Designing a minibinder for bacteriophage lambda head decoration protein D from Nocardia

Target sequence: MPHLFISGQYFLASGMTKNGTRKMTAAMTEVPDWTADTAGYPGSVLVGNALKVQGAKAGASLVANVTFAGGSSNPSQQAQLMVNGVQVATSGPVSGTSGVLIISGTADLKDGDLITVQAQCTASFSGWESTIQAGTGTFVRIS

Starting binder sequence: SRNFSAAERAEFQKVANWLVAEVKKRTGIEKPSFELVEKAFKEKSEQDPKSEAFIEFLRQLFAQ

Modelled complex:
Amino acid sequence: MPHLFISGQYFLASGMTKNGTRKMTAAMTEVPDWTADTAGYPGSVLVGNALKVQGAKAGASLVANVTFAGGSSNPSQQAQLMVNGVQVATSGPVSGTSGVLIISGTADLKDGDLITVQAQCTASFSGWESTIQAGTGTFVRIS
Amino acid sequence: SRNFSAAERAEFQKVANWLVAEVKKRTGIEKPSFELVEKAFKEKSEQDPKSEAFIEFLRQLFAQ
Repeated sequence: MPHLFISGQYFLASGMTKNGTRKMTAAMTEVPDWTADTAGYPGSVLVGNALKVQGAKAGASLVANVTFAGGSSNPSQQAQLMVNGVQVATSGPVSGTSGVLIISGTADLKDGDLITVQAQCTASFSGWESTIQAGTGTFVRIS
Repeated sequence: SRNFSAAERAEFQKVANWLVAEVKKRTGIEKPSFELVEKAFKEKSEQDPKSEAFIEFLRQLFAQ
């Protein structure tokens, strides 16, 4: 259990991991179906497909990995982190049939802010898009 | 008989090279037939307006 010295402000580090797979599409769309990472981040809470911020922190760290596989030829994939529907960080585009989209950024987070992931994949033919992988390799964390 | 623009040829050639390599890797066949490669394409693809053009490109490529 992490130990914090509280000097009049509260912020809980938290995270979530992807539940199930998600075939990407050409539209930048929200990535659904997450599980709170209570083993790594006790007290983590989700609201729908979002990680709920608990407490407040200026310049909080946001990090995410989106593991993808199963694409055909050389698709291009990209993901971004959203705070209340506003983009705060992006992986930038990564080409390949498999890999990891890595997102890192900072934002001033307030109690109740909702953190979501959006992703897109452009491929040569419909159906050739990569699929987001489930499990610990696809995660969101704030600290 | 279909003519492809330079951009279409470049894109289709890259996709064809990848697909042929994938078929060789999966099957161990050094020189896969057009029919085998076409089958692999159809197994991977959903409805796409470019599919007929790409299959025609493949057919021309294998006819050489």

All structures here are computer models, and every effect on binding is predicted from them rather than measured.

What happens when the starting binder receives K44Y/D48N? Predicted affinity falls sharply. Binder K44, in helix 2, lies against target W128, while the loop residue D48 rests on target F125 and S126 and hydrogen-bonds to the S126 backbone. The mutant cannot be placed reliably on the target. A rigid tyrosine may fit poorly where flexible lysine sat, or the loop may need the charge of aspartate, but the two effects cannot be separated.

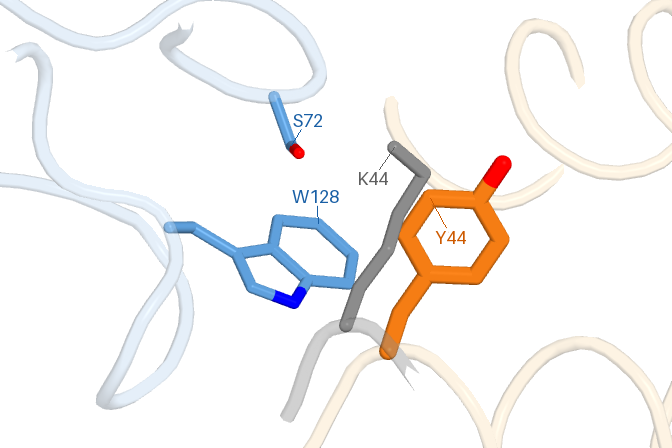
Binder substitution K44Y near target S72 and W128, with the old side chain in gray, the new one in orange and target residues in blue. In every panel, a dashed line is a polar contact in that particular model; the description keeps to bonds found in a majority of the models.

How does the starting binder respond to E11F/D48N? The result is a large predicted loss. E11, in helix 1, donates nothing aromatic to the interface and instead hydrogen-bonds to target S124, which a phenylalanine side chain cannot do. Again no dependable complex emerges. D48N is common to both mutants so far, which makes it a suspect, although it is never tested alone.

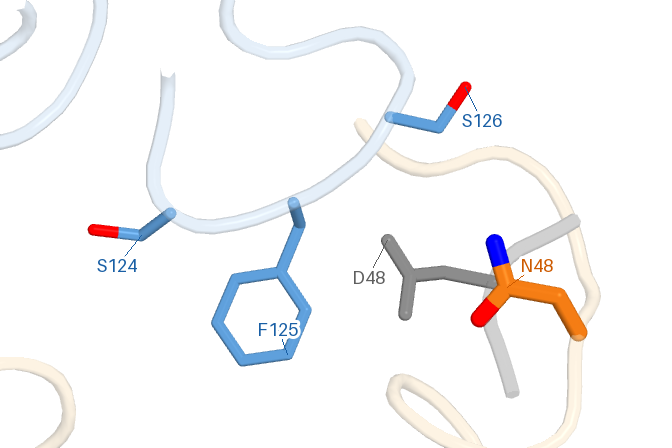
Binder substitution D48N beside target S124, F125 and S126.

What does E11A/W18F do to the starting design? It is predicted to weaken binding. Alanine at position 11 gives up the hydrogen bond to target S124 and makes no lasting contact. F18, also in helix 1, keeps the tryptophan's contacts with target S72 and S73 and adds W128, which binder L19 now reaches too. These additions evidently do not compensate, perhaps because the smaller ring covers the serine loop less well, or because the hydrogen bond is missed.

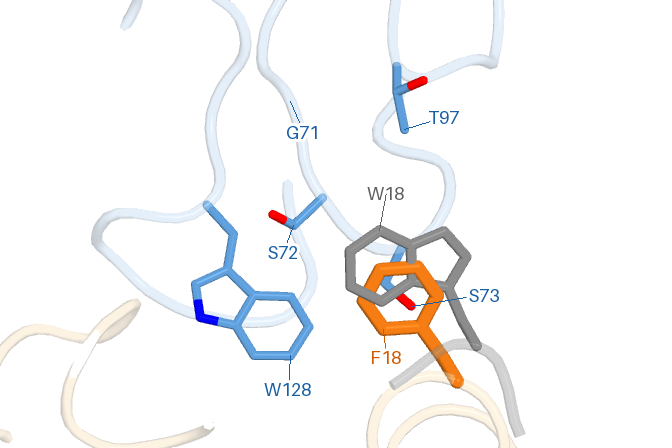
Binder substitution W18F with target G71, S72, S73, T97 and W128.

How does V15P/L36E compare with the starting design? This pair is predicted to boost binding, and it becomes the current lead. Proline at position 15, in helix 1, sits against target F125 and W128 just as valine did. Its compact ring is a good partner for aromatic faces, although proline usually strains a helix. Position 36, in helix 2, makes no sustained target contact as either leucine or glutamate. The hydrogen bond from binder E11 to target S124 disappears, so it is dispensable here. The contacts do not reveal which substitution brings the gain.

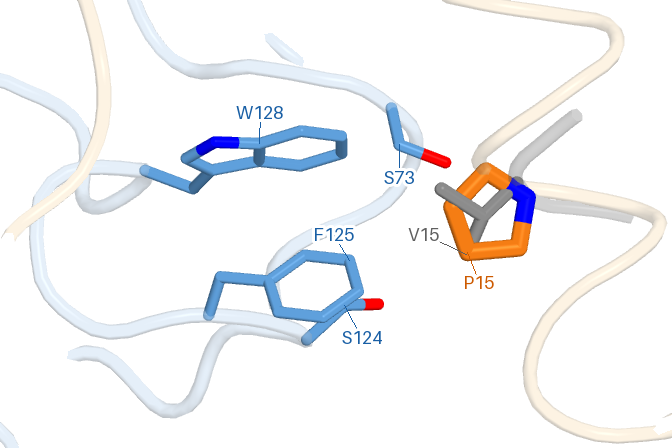
Binder substitution V15P among target S73, S124, F125 and W128.

What follows from adding K44I/K50H to the current lead? The mutant is a far poorer predicted binder, with no trustworthy placement on the target. In the lead, binder K44 hydrogen-bonds to target S72 and lies along S72 and W128. Binder K50, in helix 3, similarly bonds to the backbone of target S124 while leaning on F125. Lysine offers a long hydrocarbon stem with a polar tip, and probably neither isoleucine nor the shorter histidine can fill both roles.

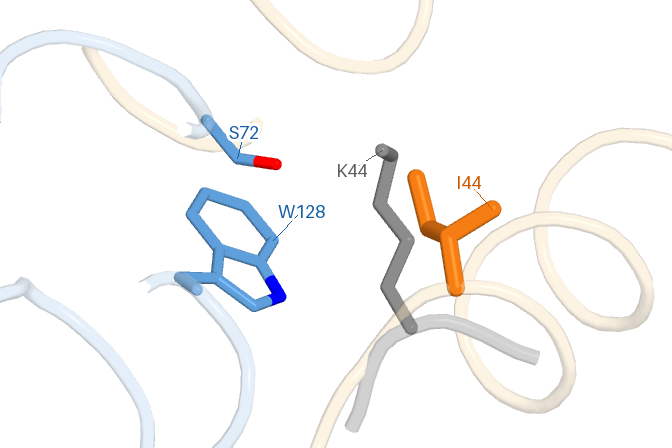
Binder substitution K44I, laid onto the lead's pose, near target S72 and W128.

How does the current lead fare with P15G/K50A? Predicted affinity drops steeply. Where proline nestled against target F125 and W128, glycine only grazes S73 and W128. A50 lacks the lysine's hydrogen bond to target S124 and merely brushes F125. Binder K44 also loses its contact with target W128, and binder E46 its hydrogen bond to S126. Removing side-chain bulk at both sites seems to loosen the wider interface.

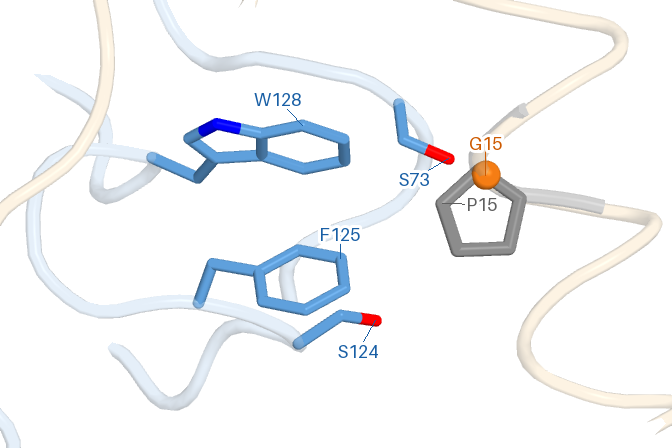
Binder substitution P15G with target S73, S124, F125 and W128.

What is the effect of K44N/F54L on the current lead? It is predicted to diminish binding greatly. N44 still hydrogen-bonds to target S72 but no longer lies against S72 and W128. L54, in helix 3, touches target F125 as the phenylalanine did, though without an aromatic ring. The polar bonds alone thus appear insufficient, and the loss may come from the missing lysine stem, the missing ring or both.

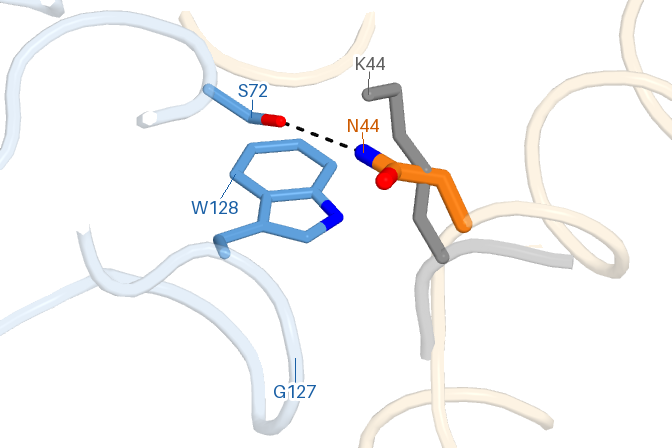
Binder substitution K44N near target S72, G127 and W128.

Where does F41K/E46Q leave predicted binding? Far below that of the current lead, and without a convincing complex. Binder F41, in helix 2, contacts both target F125 and W128, so lysine puts a charge into an aromatic cluster. The loop residue E46 rests on target S126 and hydrogen-bonds to it, including a backbone-to-backbone link. Glutamine could in principle keep such bonds, making F41K the likelier cause, though the charge of E46 may also matter.

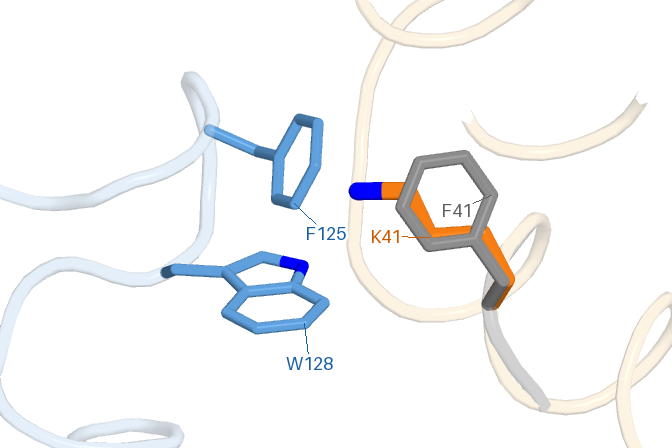
Binder substitution F41K, laid onto the lead's pose, beside target F125 and W128.

What comes of introducing P15V/F41R into the current lead? A large predicted loss follows, and the model finds no reliable way to dock the binder. Both original residues contact target F125 and W128. Valine made those same contacts in the starting design, so suspicion falls mainly on arginine. Like lysine, it probably suits this nonpolar spot poorly.

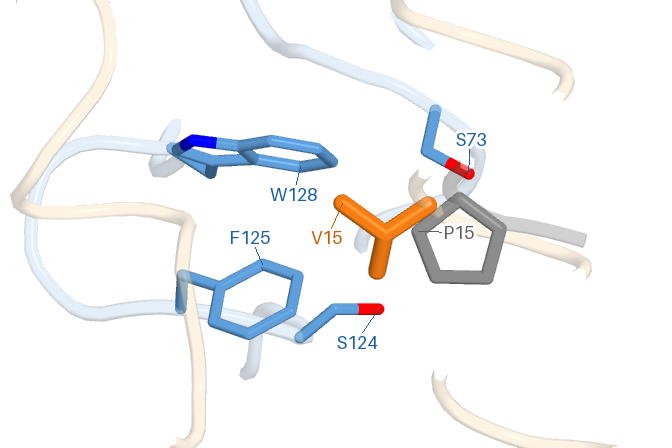
Binder substitution P15V, laid onto the lead's pose, with target S73, S124, F125 and W128.

How does P15R/E46I measure up to the current lead? It is predicted to weaken binding severely, leaving the binder's position uncertain. Arginine brings length and charge where a small ring fitted against target F125 and W128. Isoleucine retains a backbone that could pair with target S126, but its side chain cannot hydrogen-bond and its branching may reshape the loop. Either substitution could be responsible.

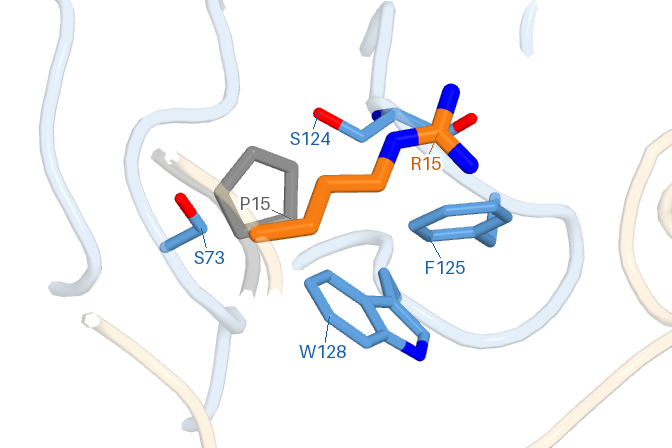
Binder substitution P15R, laid onto the lead's pose, among target S73, S124, F125 and W128.

What does P15L/F54R do to the current lead? Predicted affinity falls a long way, and no credible complex forms in the model. Leucine is nonpolar but may be too large for the space that proline occupies beside target F125 and W128. Arginine replaces the ring of binder F54 with a charged group next to target F125. Since both changes border the same target residue, their effects may compound.

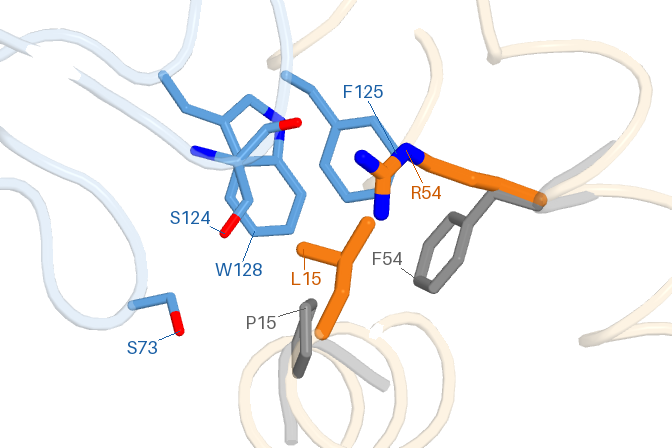
Binder substitutions P15L/F54R, laid onto the lead's pose, with target S73, S124, F125 and W128.

How does the current lead respond to F12L/D48F? The mutant is a much poorer predicted binder and has no well-defined position on the target. In the lead, binder F12 in helix 1 is another ring against target F125, and leucine may cover it less well. D48 now only skims target S126, so any harm from phenylalanine there may come through the shape of the binder's loop rather than a lost contact.

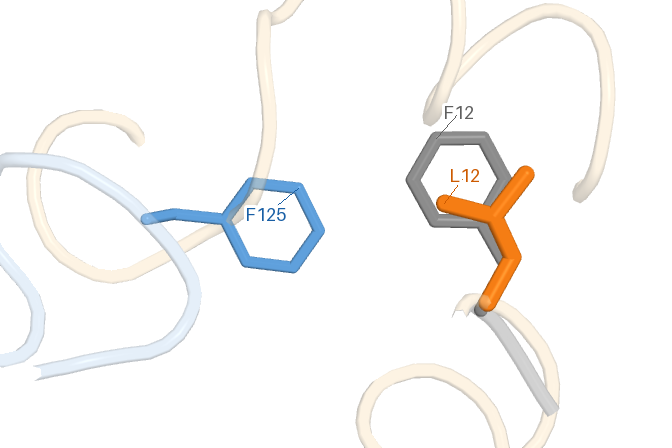
Binder substitution F12L, laid onto the lead's pose, next to target F125.

What happens to the current lead with F41L/D48F? This brings a heavy predicted loss, again without a dependable placement. Leucine keeps position 41 nonpolar but removes the ring that spans target F125 and W128. D48F once more puts bulk where aspartate lightly met target S126. Because it also appears in the previous mutant, it could explain both losses, and neither leucine can be judged separately.

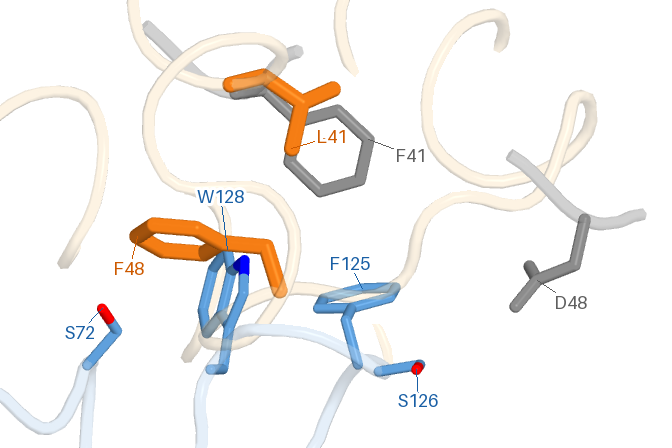
Binder substitutions F41L/D48F, laid onto the lead's pose, near target S72, F125, S126 and W128.

What is the outcome of V20I/Q47M in the current lead? Predicted affinity rises, and this mutant takes over as the lead, retaining V15P/L36E. Neither position 20 in helix 1 nor position 47 in the loop touches the target consistently, before or after. Binder P15, however, gains a contact with target S124. The substitutions may subtly adjust how the binder folds and sits, but the contacts do not settle the cause.

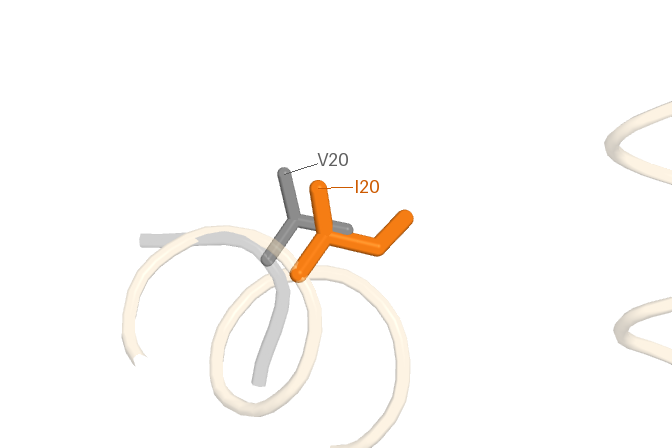
Binder substitution V20I, with no target residue close enough to be drawn.

How does L19N/E46T perform against the current lead? It is predicted to diminish binding markedly, and the complex becomes uncertain. Binder L19 makes only glancing contact with target W128, but asparagine is less favorable in a helix and might unsettle helix 1. Threonine is shorter than glutamate and uncharged, so it may not reproduce the hydrogen bonding of binder E46 to target S126.

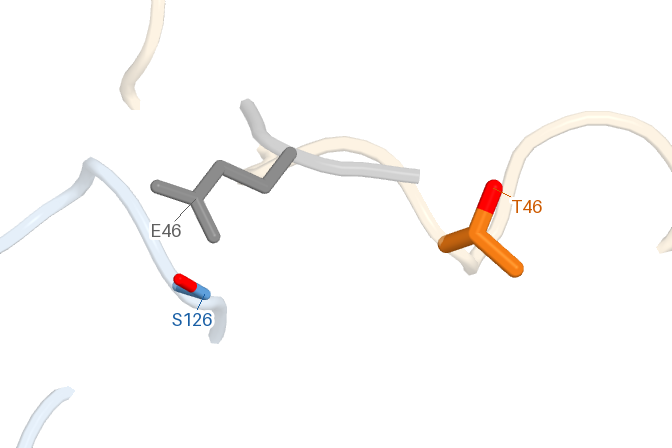
Binder substitution E46T, laid onto the lead's pose, beside target S126.

What does F41Y/K50P mean for the current lead? Predicted affinity plunges, and the binder cannot be positioned with confidence. Tyrosine preserves the ring against target F125 and W128 but adds a hydroxyl that may be hard to accommodate. Proline removes the lysine's hydrogen bond to the target S124 backbone and its long reach across F125, and could also distort helix 3. The loss cannot be assigned to either change alone.

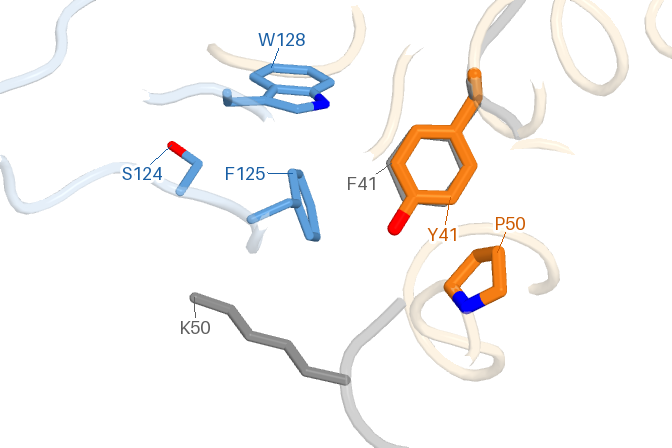
Binder substitutions F41Y/K50P, laid onto the lead's pose, with target S124, F125 and W128.

The best design overall carries V15P/V20I/L36E/Q47M. It is a far better predicted binder than the starting design, and its interface is modelled with confidence.

Final binder sequence: SRNFSAAERAEFQKPANWLIAEVKKRTGIEKPSFEEVEKAFKEKSEMDPKSEAFIEFLRQLFAQ

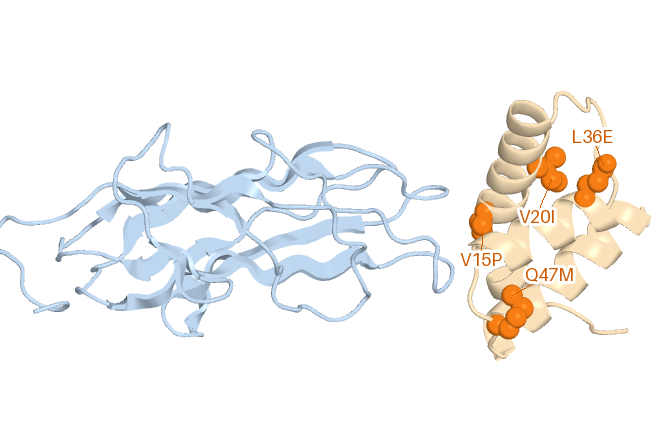
The whole final complex, with the target in pale blue, the binder in pale orange and side chains that differ from the start as orange spheres.

The predictions favor a binder that surrounds the target's loop residues F125 and W128 with nonpolar surface. Binder phenylalanines at 12, 41 and 54 meet F125, and F41 also reaches W128. A compact residue at 15, proline in the best design, contacts both rings, while W18 covers target S72, S73 and W128. Around this core, the models favor lysines at binder positions 44 and 50, whose stems lie on the aromatic rings and whose hydrogen bonds reach target S72 and the S124 backbone. In the binder's loop, S45 hydrogen-bonds to target W128 and E46 to S126.

The predictions argue against charges at binder positions 15, 41 and 54, against glycine or bulky residues at 15, and against shortening the lysines or replacing the aromatics, E46 or D48. All substitutions came in pairs, so these preferences are inferences. Both predicted gains keep the aromatic residues and interface lysines intact and include changes at positions with no lasting target contact.